Side-chain preferences of a minibinder against recombination endonuclease VII

The target is recombination endonuclease VII from Streptomyces, and the sequence used here may represent a single domain of the protein. Its binding site combines a loop carrying both charged and hydrophobic side chains, a few strand residues, and a largely nonpolar helical surface bordered by charges.

The target sequence is: MTEAERDTLIASQRGLCVICLDAPPVHVDHCHKTGSVRGVLCFNCNSAIGKLRDDPEVGRRAVAYLEGNSWKPTLVAPGVYQLPS

The starting design is a helical minibinder of 72 residues: PDREEIREEMMEAAELFREAKRKEGAISSKEMLITVLKFILLYLEYLQGADLEEISREISEIRKFLKEKLAQ

All structures and changes in binding described here come from computation, not experiment. Each mutant is made from, and compared with, the best design so far, called the incumbent. At the outset, the binder's first helix lies along the target from Ser12 to Asp22, while its second reaches the strand residues and the surface from Ile49 to Glu67.

The first mutant changes Tyr43 to Glu in the binder's second helix, and predicted affinity falls sharply. The tyrosine rests against target Val18, Ile19, Leu41 and Ile49 and forms a hydrogen bond with Asp29. With glutamate, the binder cannot be placed reliably. A carboxylate is probably ill suited to a hydrophobic pocket that already has an acid at its edge.

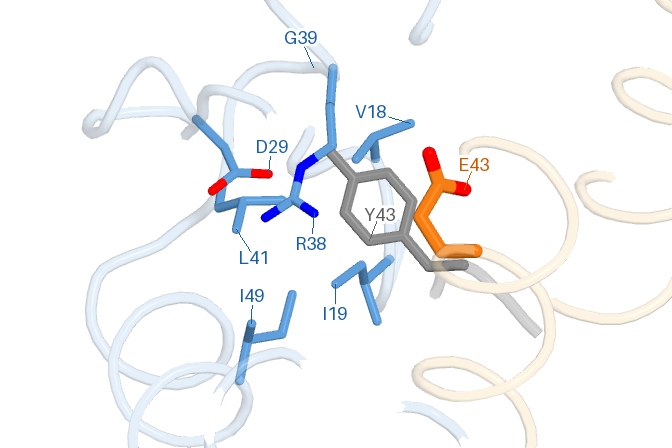
Tyr43 to Glu, with the old side chain in gray, the new one in orange, and target residues including Val18, Ile19 and Asp29 in blue. The close-ups each come from a single predicted structure, whose polar contacts are dashed; the discussion ignores those that don't recur across predictions.

In the first helix, mutating Arg18 to Met brings a predicted loss. The arginine forms a salt bridge with target Asp22, whereas methionine lies against Leu21 instead. The bridge from binder Glu8 to target Arg14 also disappears. The new nonpolar contact seems too little to repay the lost charge pairs.

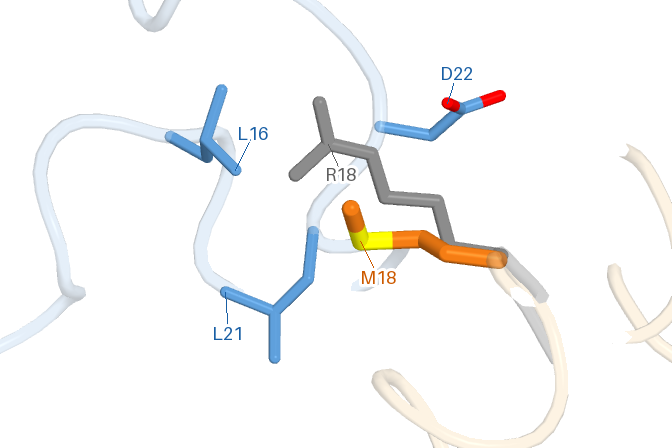
Arg18 to Met beside target Leu16, Leu21 and Asp22.

Changing Lys30 to Ile in the second helix leaves computed binding about the same. The lysine donates a hydrogen bond to the backbone of target Leu66, a residue that isoleucine only grazes. This bond appears to contribute little, and the incumbent keeps its lysine.

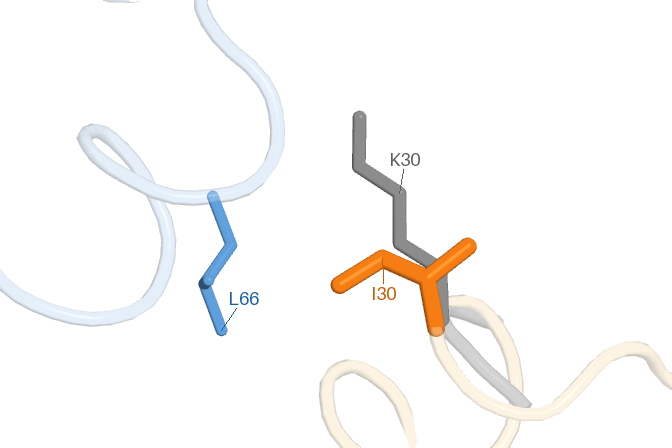
Lys30 to Ile beside target Leu66.

With Tyr43 to Phe, the design is predicted to bind far worse. Phenylalanine preserves the aromatic ring but lacks the hydroxyl that bonds to target Asp29. No dependable arrangement of the complex emerges, so its contacts cannot be compared, but the result suggests that the pocket needs the polar tip as well as the ring.

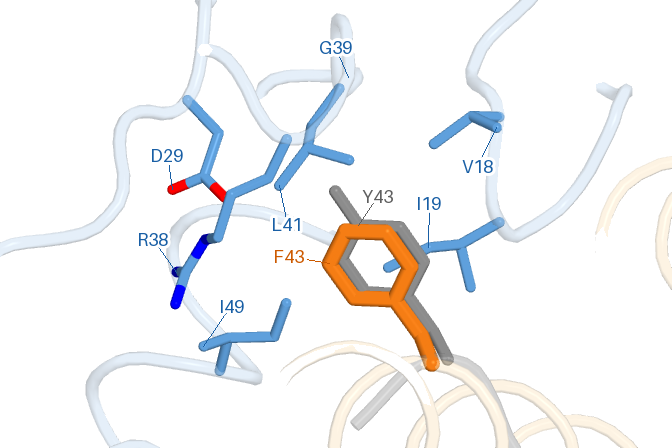
Tyr43 to Phe among target Val18, Ile19, Asp29 and Ile49.

When the mutation is Arg18 to Ile, predicted affinity decreases. Isoleucine touches target Leu21 and Asp22 but cannot pair with the aspartate's charge, and binder Glu8 again loses its bridge to target Arg14. The shared outcome of two differently shaped hydrophobic residues points to a preference for arginine's charged, hydrogen-bonding end.

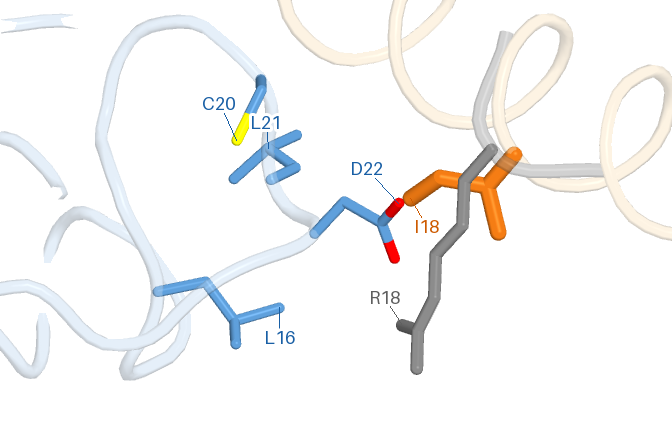
Arg18 to Ile near target Leu21 and Asp22.

Computed binding goes down for Ala14 to Lys, also in the first helix. The alanine sits against target Leu21. Lysine keeps that contact, reaches Ile19 and bonds to the backbone of Val18, but binder Arg7 loses its hydrogen bonds to target Ser12, and binder Glu8 loses its salt bridge. The longer side chain may make its own contacts at the cost of displacing the start of the helix.

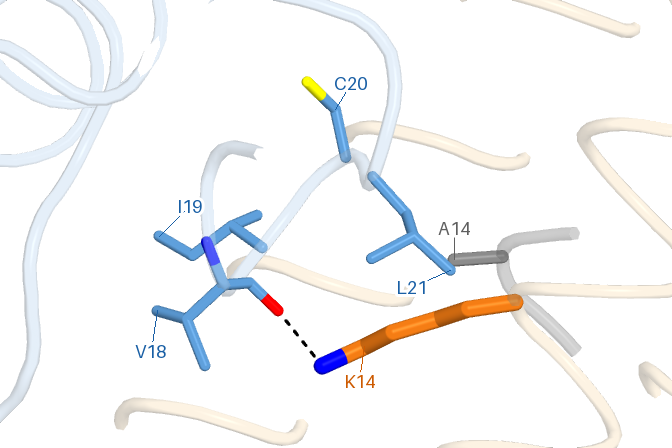
Ala14 to Lys facing target Val18, Ile19 and Leu21.

One turn earlier, the Met11 to Gln mutant is predicted to bind worse. Methionine fits against target Gln13 and Leu21, while glutamine only skims Ser12, Arg14 and Leu21. Some contacts appear elsewhere, but binder Arg7, Glu8 and Glu15 each give one up. Glutamine has a similar reach, so its polarity is a likely drawback beside the leucine.

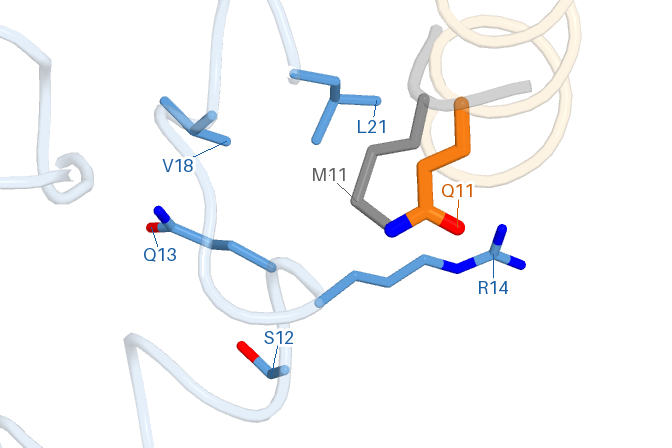
Met11 to Gln with target Ser12, Gln13, Arg14 and Leu21.

Mutating Met11 to Val gives a predicted loss as well. Valine retains target Leu21 and meets Arg14 in place of Gln13, while binder Arg7 loses both bonds to target Ser12. Nonpolar character alone is apparently insufficient, and methionine's length and flexibility may matter too.

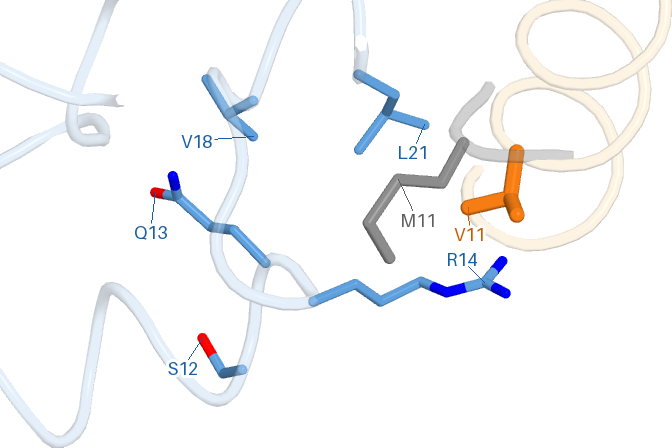
Met11 to Val with target Gln13, Arg14 and Leu21.

For Leu41 to Val in the binder's second helix, predicted affinity rises. Leucine contacts target Pro56 and Arg60, whereas valine sits against Gly59 and Arg60. Binder Glu45 now touches target Pro56, and Glu58 in the binder's third helix gains a salt bridge to target Arg60. A shorter side chain plausibly lets the helices settle closer together. This mutant becomes the incumbent.

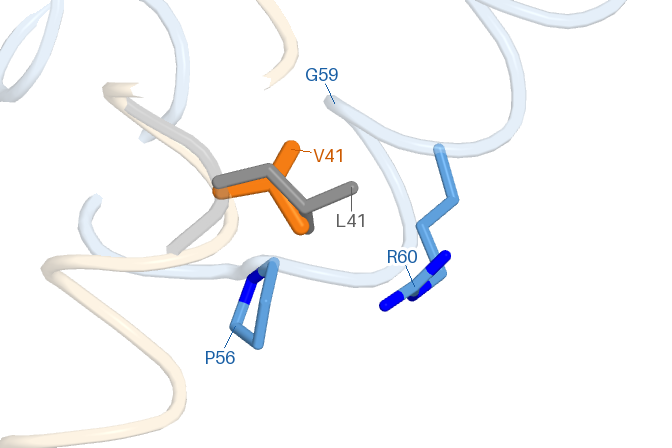
Binder Leu41 to Val opposite target Pro56, Gly59 and Arg60.

On the same helix, Val36 to Leu yields a predicted gain. Valine has no consistent contact with the target, and leucine just reaches target Cys20 and Cys45. It may fill a little empty space or improve the binder's own packing, but such light contacts do not establish the cause. Leu36 is carried forward with Val41.

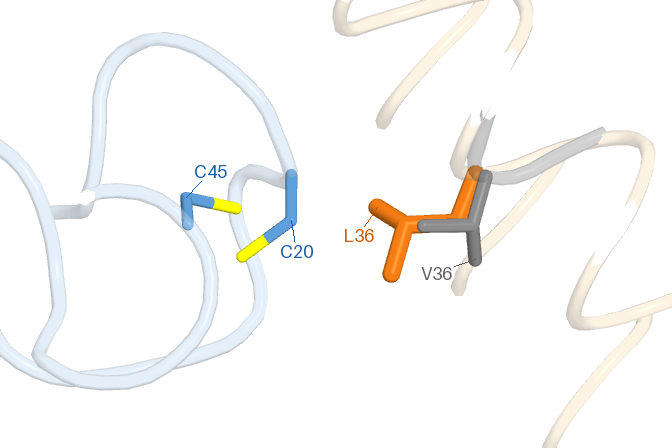
Val36 to Leu near target Cys20 and Cys45.

In this new incumbent, the mutation Met11 to Arg makes predicted affinity fall. Packing against target Gln13 and Leu21 gives way to glancing contact with Ser12 and Leu21, and binder Arg7 and Glu8 lose their polar links to the target. Arginine has length, but its charged end presumably cannot replace methionine's nonpolar fit.

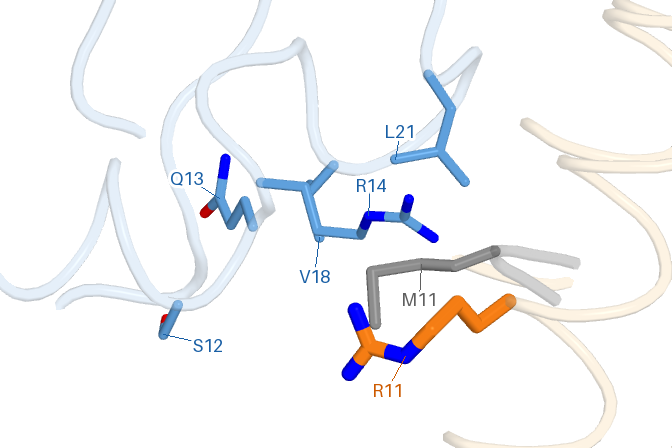
Met11 to Arg with target Ser12, Gln13 and Leu21.

Predicted affinity is essentially unchanged by Glu15 to Phe in the first helix. Glutamate lies against target Arg14 and Leu21 and forms a salt bridge with the arginine. Phenylalanine merely brushes both, while binder Met11 gains contact with target Val18. Either the bridge is worth little or the added packing offsets its loss.

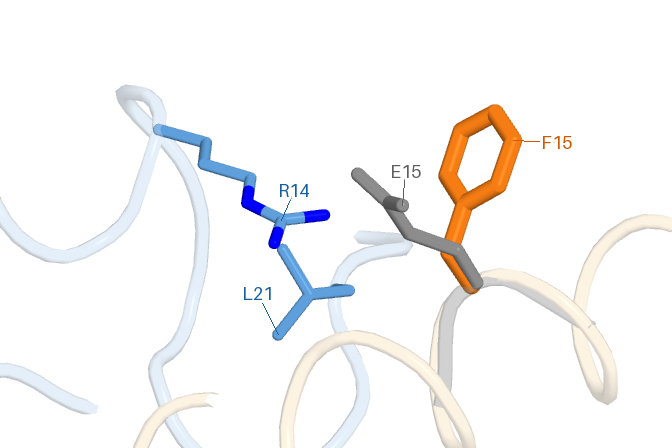
Glu15 to Phe beside target Arg14 and Leu21.

The Glu15 to Trp mutant is likewise predicted to bind about as well as the incumbent. Tryptophan rests on target Leu21 without the salt bridge, and binder Met11 again reaches target Val18, although binder Arg7 and Ile40 each lose a contact. The position seems to have room for a large ring without profiting from it.

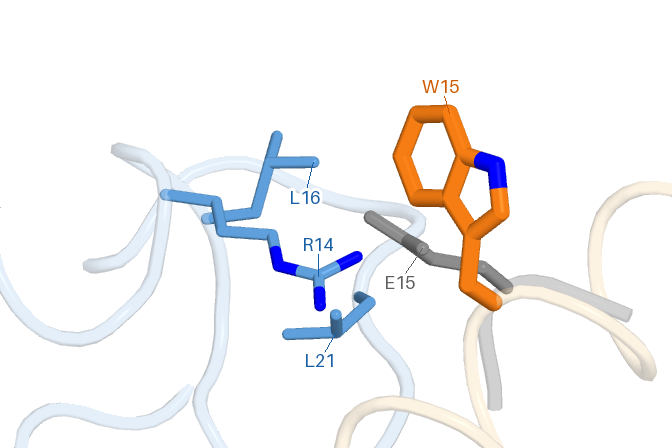
Glu15 to Trp beside target Arg14, Leu16 and Leu21.

With Ile34 to Asn in the second helix, computed binding goes down. Both side chains contact target Leu66 and Glu67, and asparagine even adds a hydrogen bond to the glutamate, so the contacts alone do not explain the loss. One possibility is that the bond fails to repay the cost of removing an amide from water and setting it against a leucine.

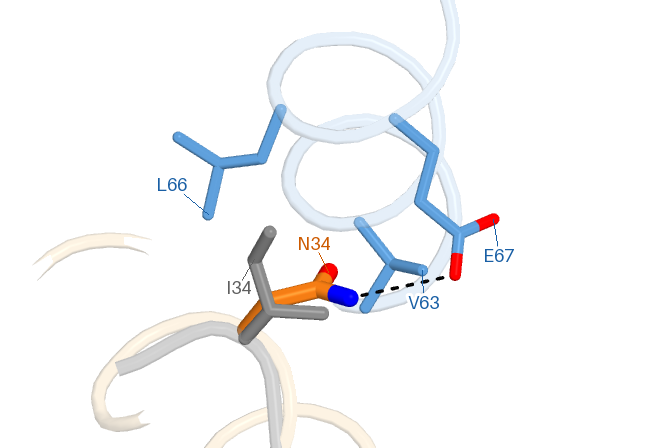
Ile34 to Asn opposite target Val63, Leu66 and Glu67.

Back in the first helix, Ala14 to Leu decreases predicted affinity. Alanine in the incumbent touches target Cys20 and Leu21, and leucine adds Ile19. However, binder Glu8 loses its bridge to target Arg14, and binder Arg18 and Arg22 each lose an interaction with target Asp22. As with lysine, extra bulk here seems to unsettle the rest of the helix.

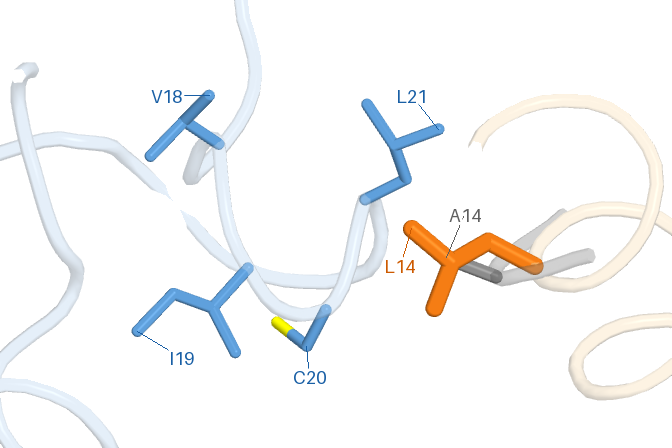
Ala14 to Leu facing target Ile19, Cys20 and Leu21.

Computed binding holds steady for Glu15 to Gln. A hydrogen bond to target Arg14 replaces the salt bridge and packing, and binder Arg22 loses its bridge to target Asp22. Together with the aromatic mutants, this suggests that the charge at position 15 is dispensable. None of these replacements is carried forward.

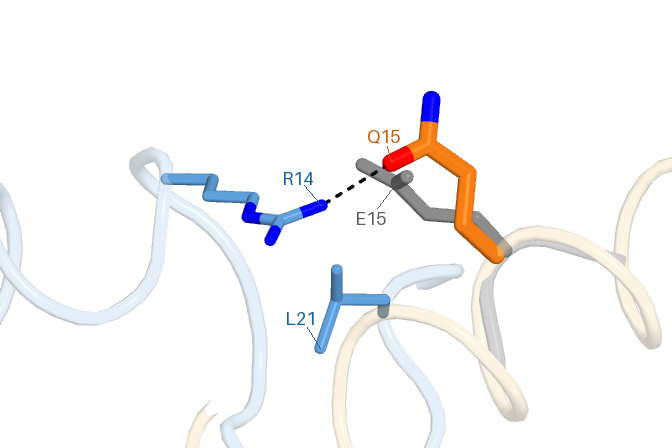
Glu15 to Gln beside target Arg14 and Leu21.

Changing Tyr43 to Ser causes a large predicted loss. In the incumbent, tyrosine fills its hydrophobic pocket and bonds to target Asp29 and the backbone of Arg38. Serine keeps only the contact with Ile19, and several first-helix interactions vanish too. Its hydroxyl is probably too close to the backbone to substitute, which implies that the ring both fills the pocket and positions the polar group.

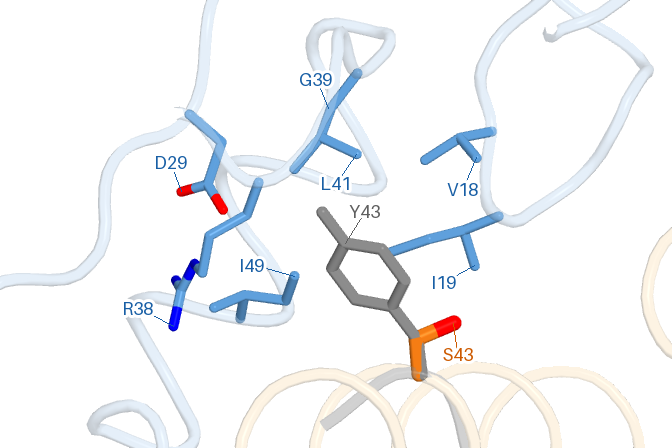
Tyr43 to Ser among target Ile19, Asp29, Arg38 and Ile49.

One turn further along the second helix, Leu47 to Asn increases predicted affinity greatly. Both residues lie against target Arg38, and the differences appear elsewhere. Binder Tyr43 now presses against target Asp29 and Arg38 while giving up its bond to the Arg38 backbone, and binder Met11 gains target Val18. A smaller, polar neighbour may suit this charged patch and let the tyrosine seat better, although the contacts only partly account for so large a gain. The mutation is kept.

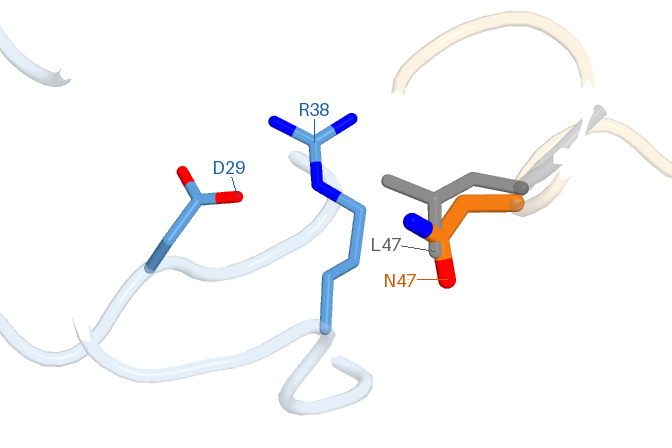
Leu47 to Asn near target Asp29 and Arg38.

The best design in the series therefore combines Val36 to Leu, Leu41 to Val and Leu47 to Asn. Its interface is modelled with confidence, and it is predicted to bind far better than the starting design.

Its sequence is: PDREEIREEMMEAAELFREAKRKEGAISSKEMLITLLKFIVLYLEYNQGADLEEISREISEIRKFLKEKLAQ

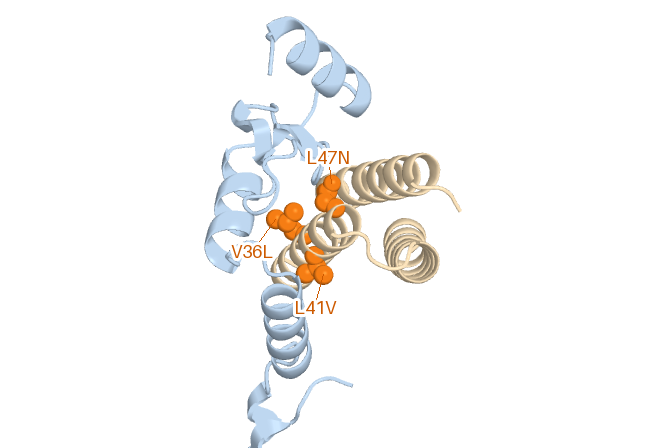
The final complex, with the target in pale blue, the binder in pale orange and the side chains that differ from the start as orange spheres.

Against this target, the predictions favor above all a tyrosine at binder position 43, with its ring among target Val18, Ile19, Leu41 and Ile49 and its hydroxyl at Asp29. Neither a ring nor a hydroxyl suffices alone. Along the same binder helix they prefer asparagine to leucine at 47, beside target Arg38, as well as a compact valine at 41, the longer leucine at 36, and nonpolar isoleucine over asparagine at 34.

On the binder's first helix, the predictions favor a long, flexible, nonpolar methionine at 11, a small alanine at 14 against the target loop, and arginine at 18 near target Asp22. Binder positions 15 and 30 tolerate the replacements tried. The changes to avoid are bulk at 14, polar or short side chains at 11 and hydrophobic ones at 18, all of which lower predicted affinity and cost modelled contacts elsewhere along the helix, even when they add contacts of their own.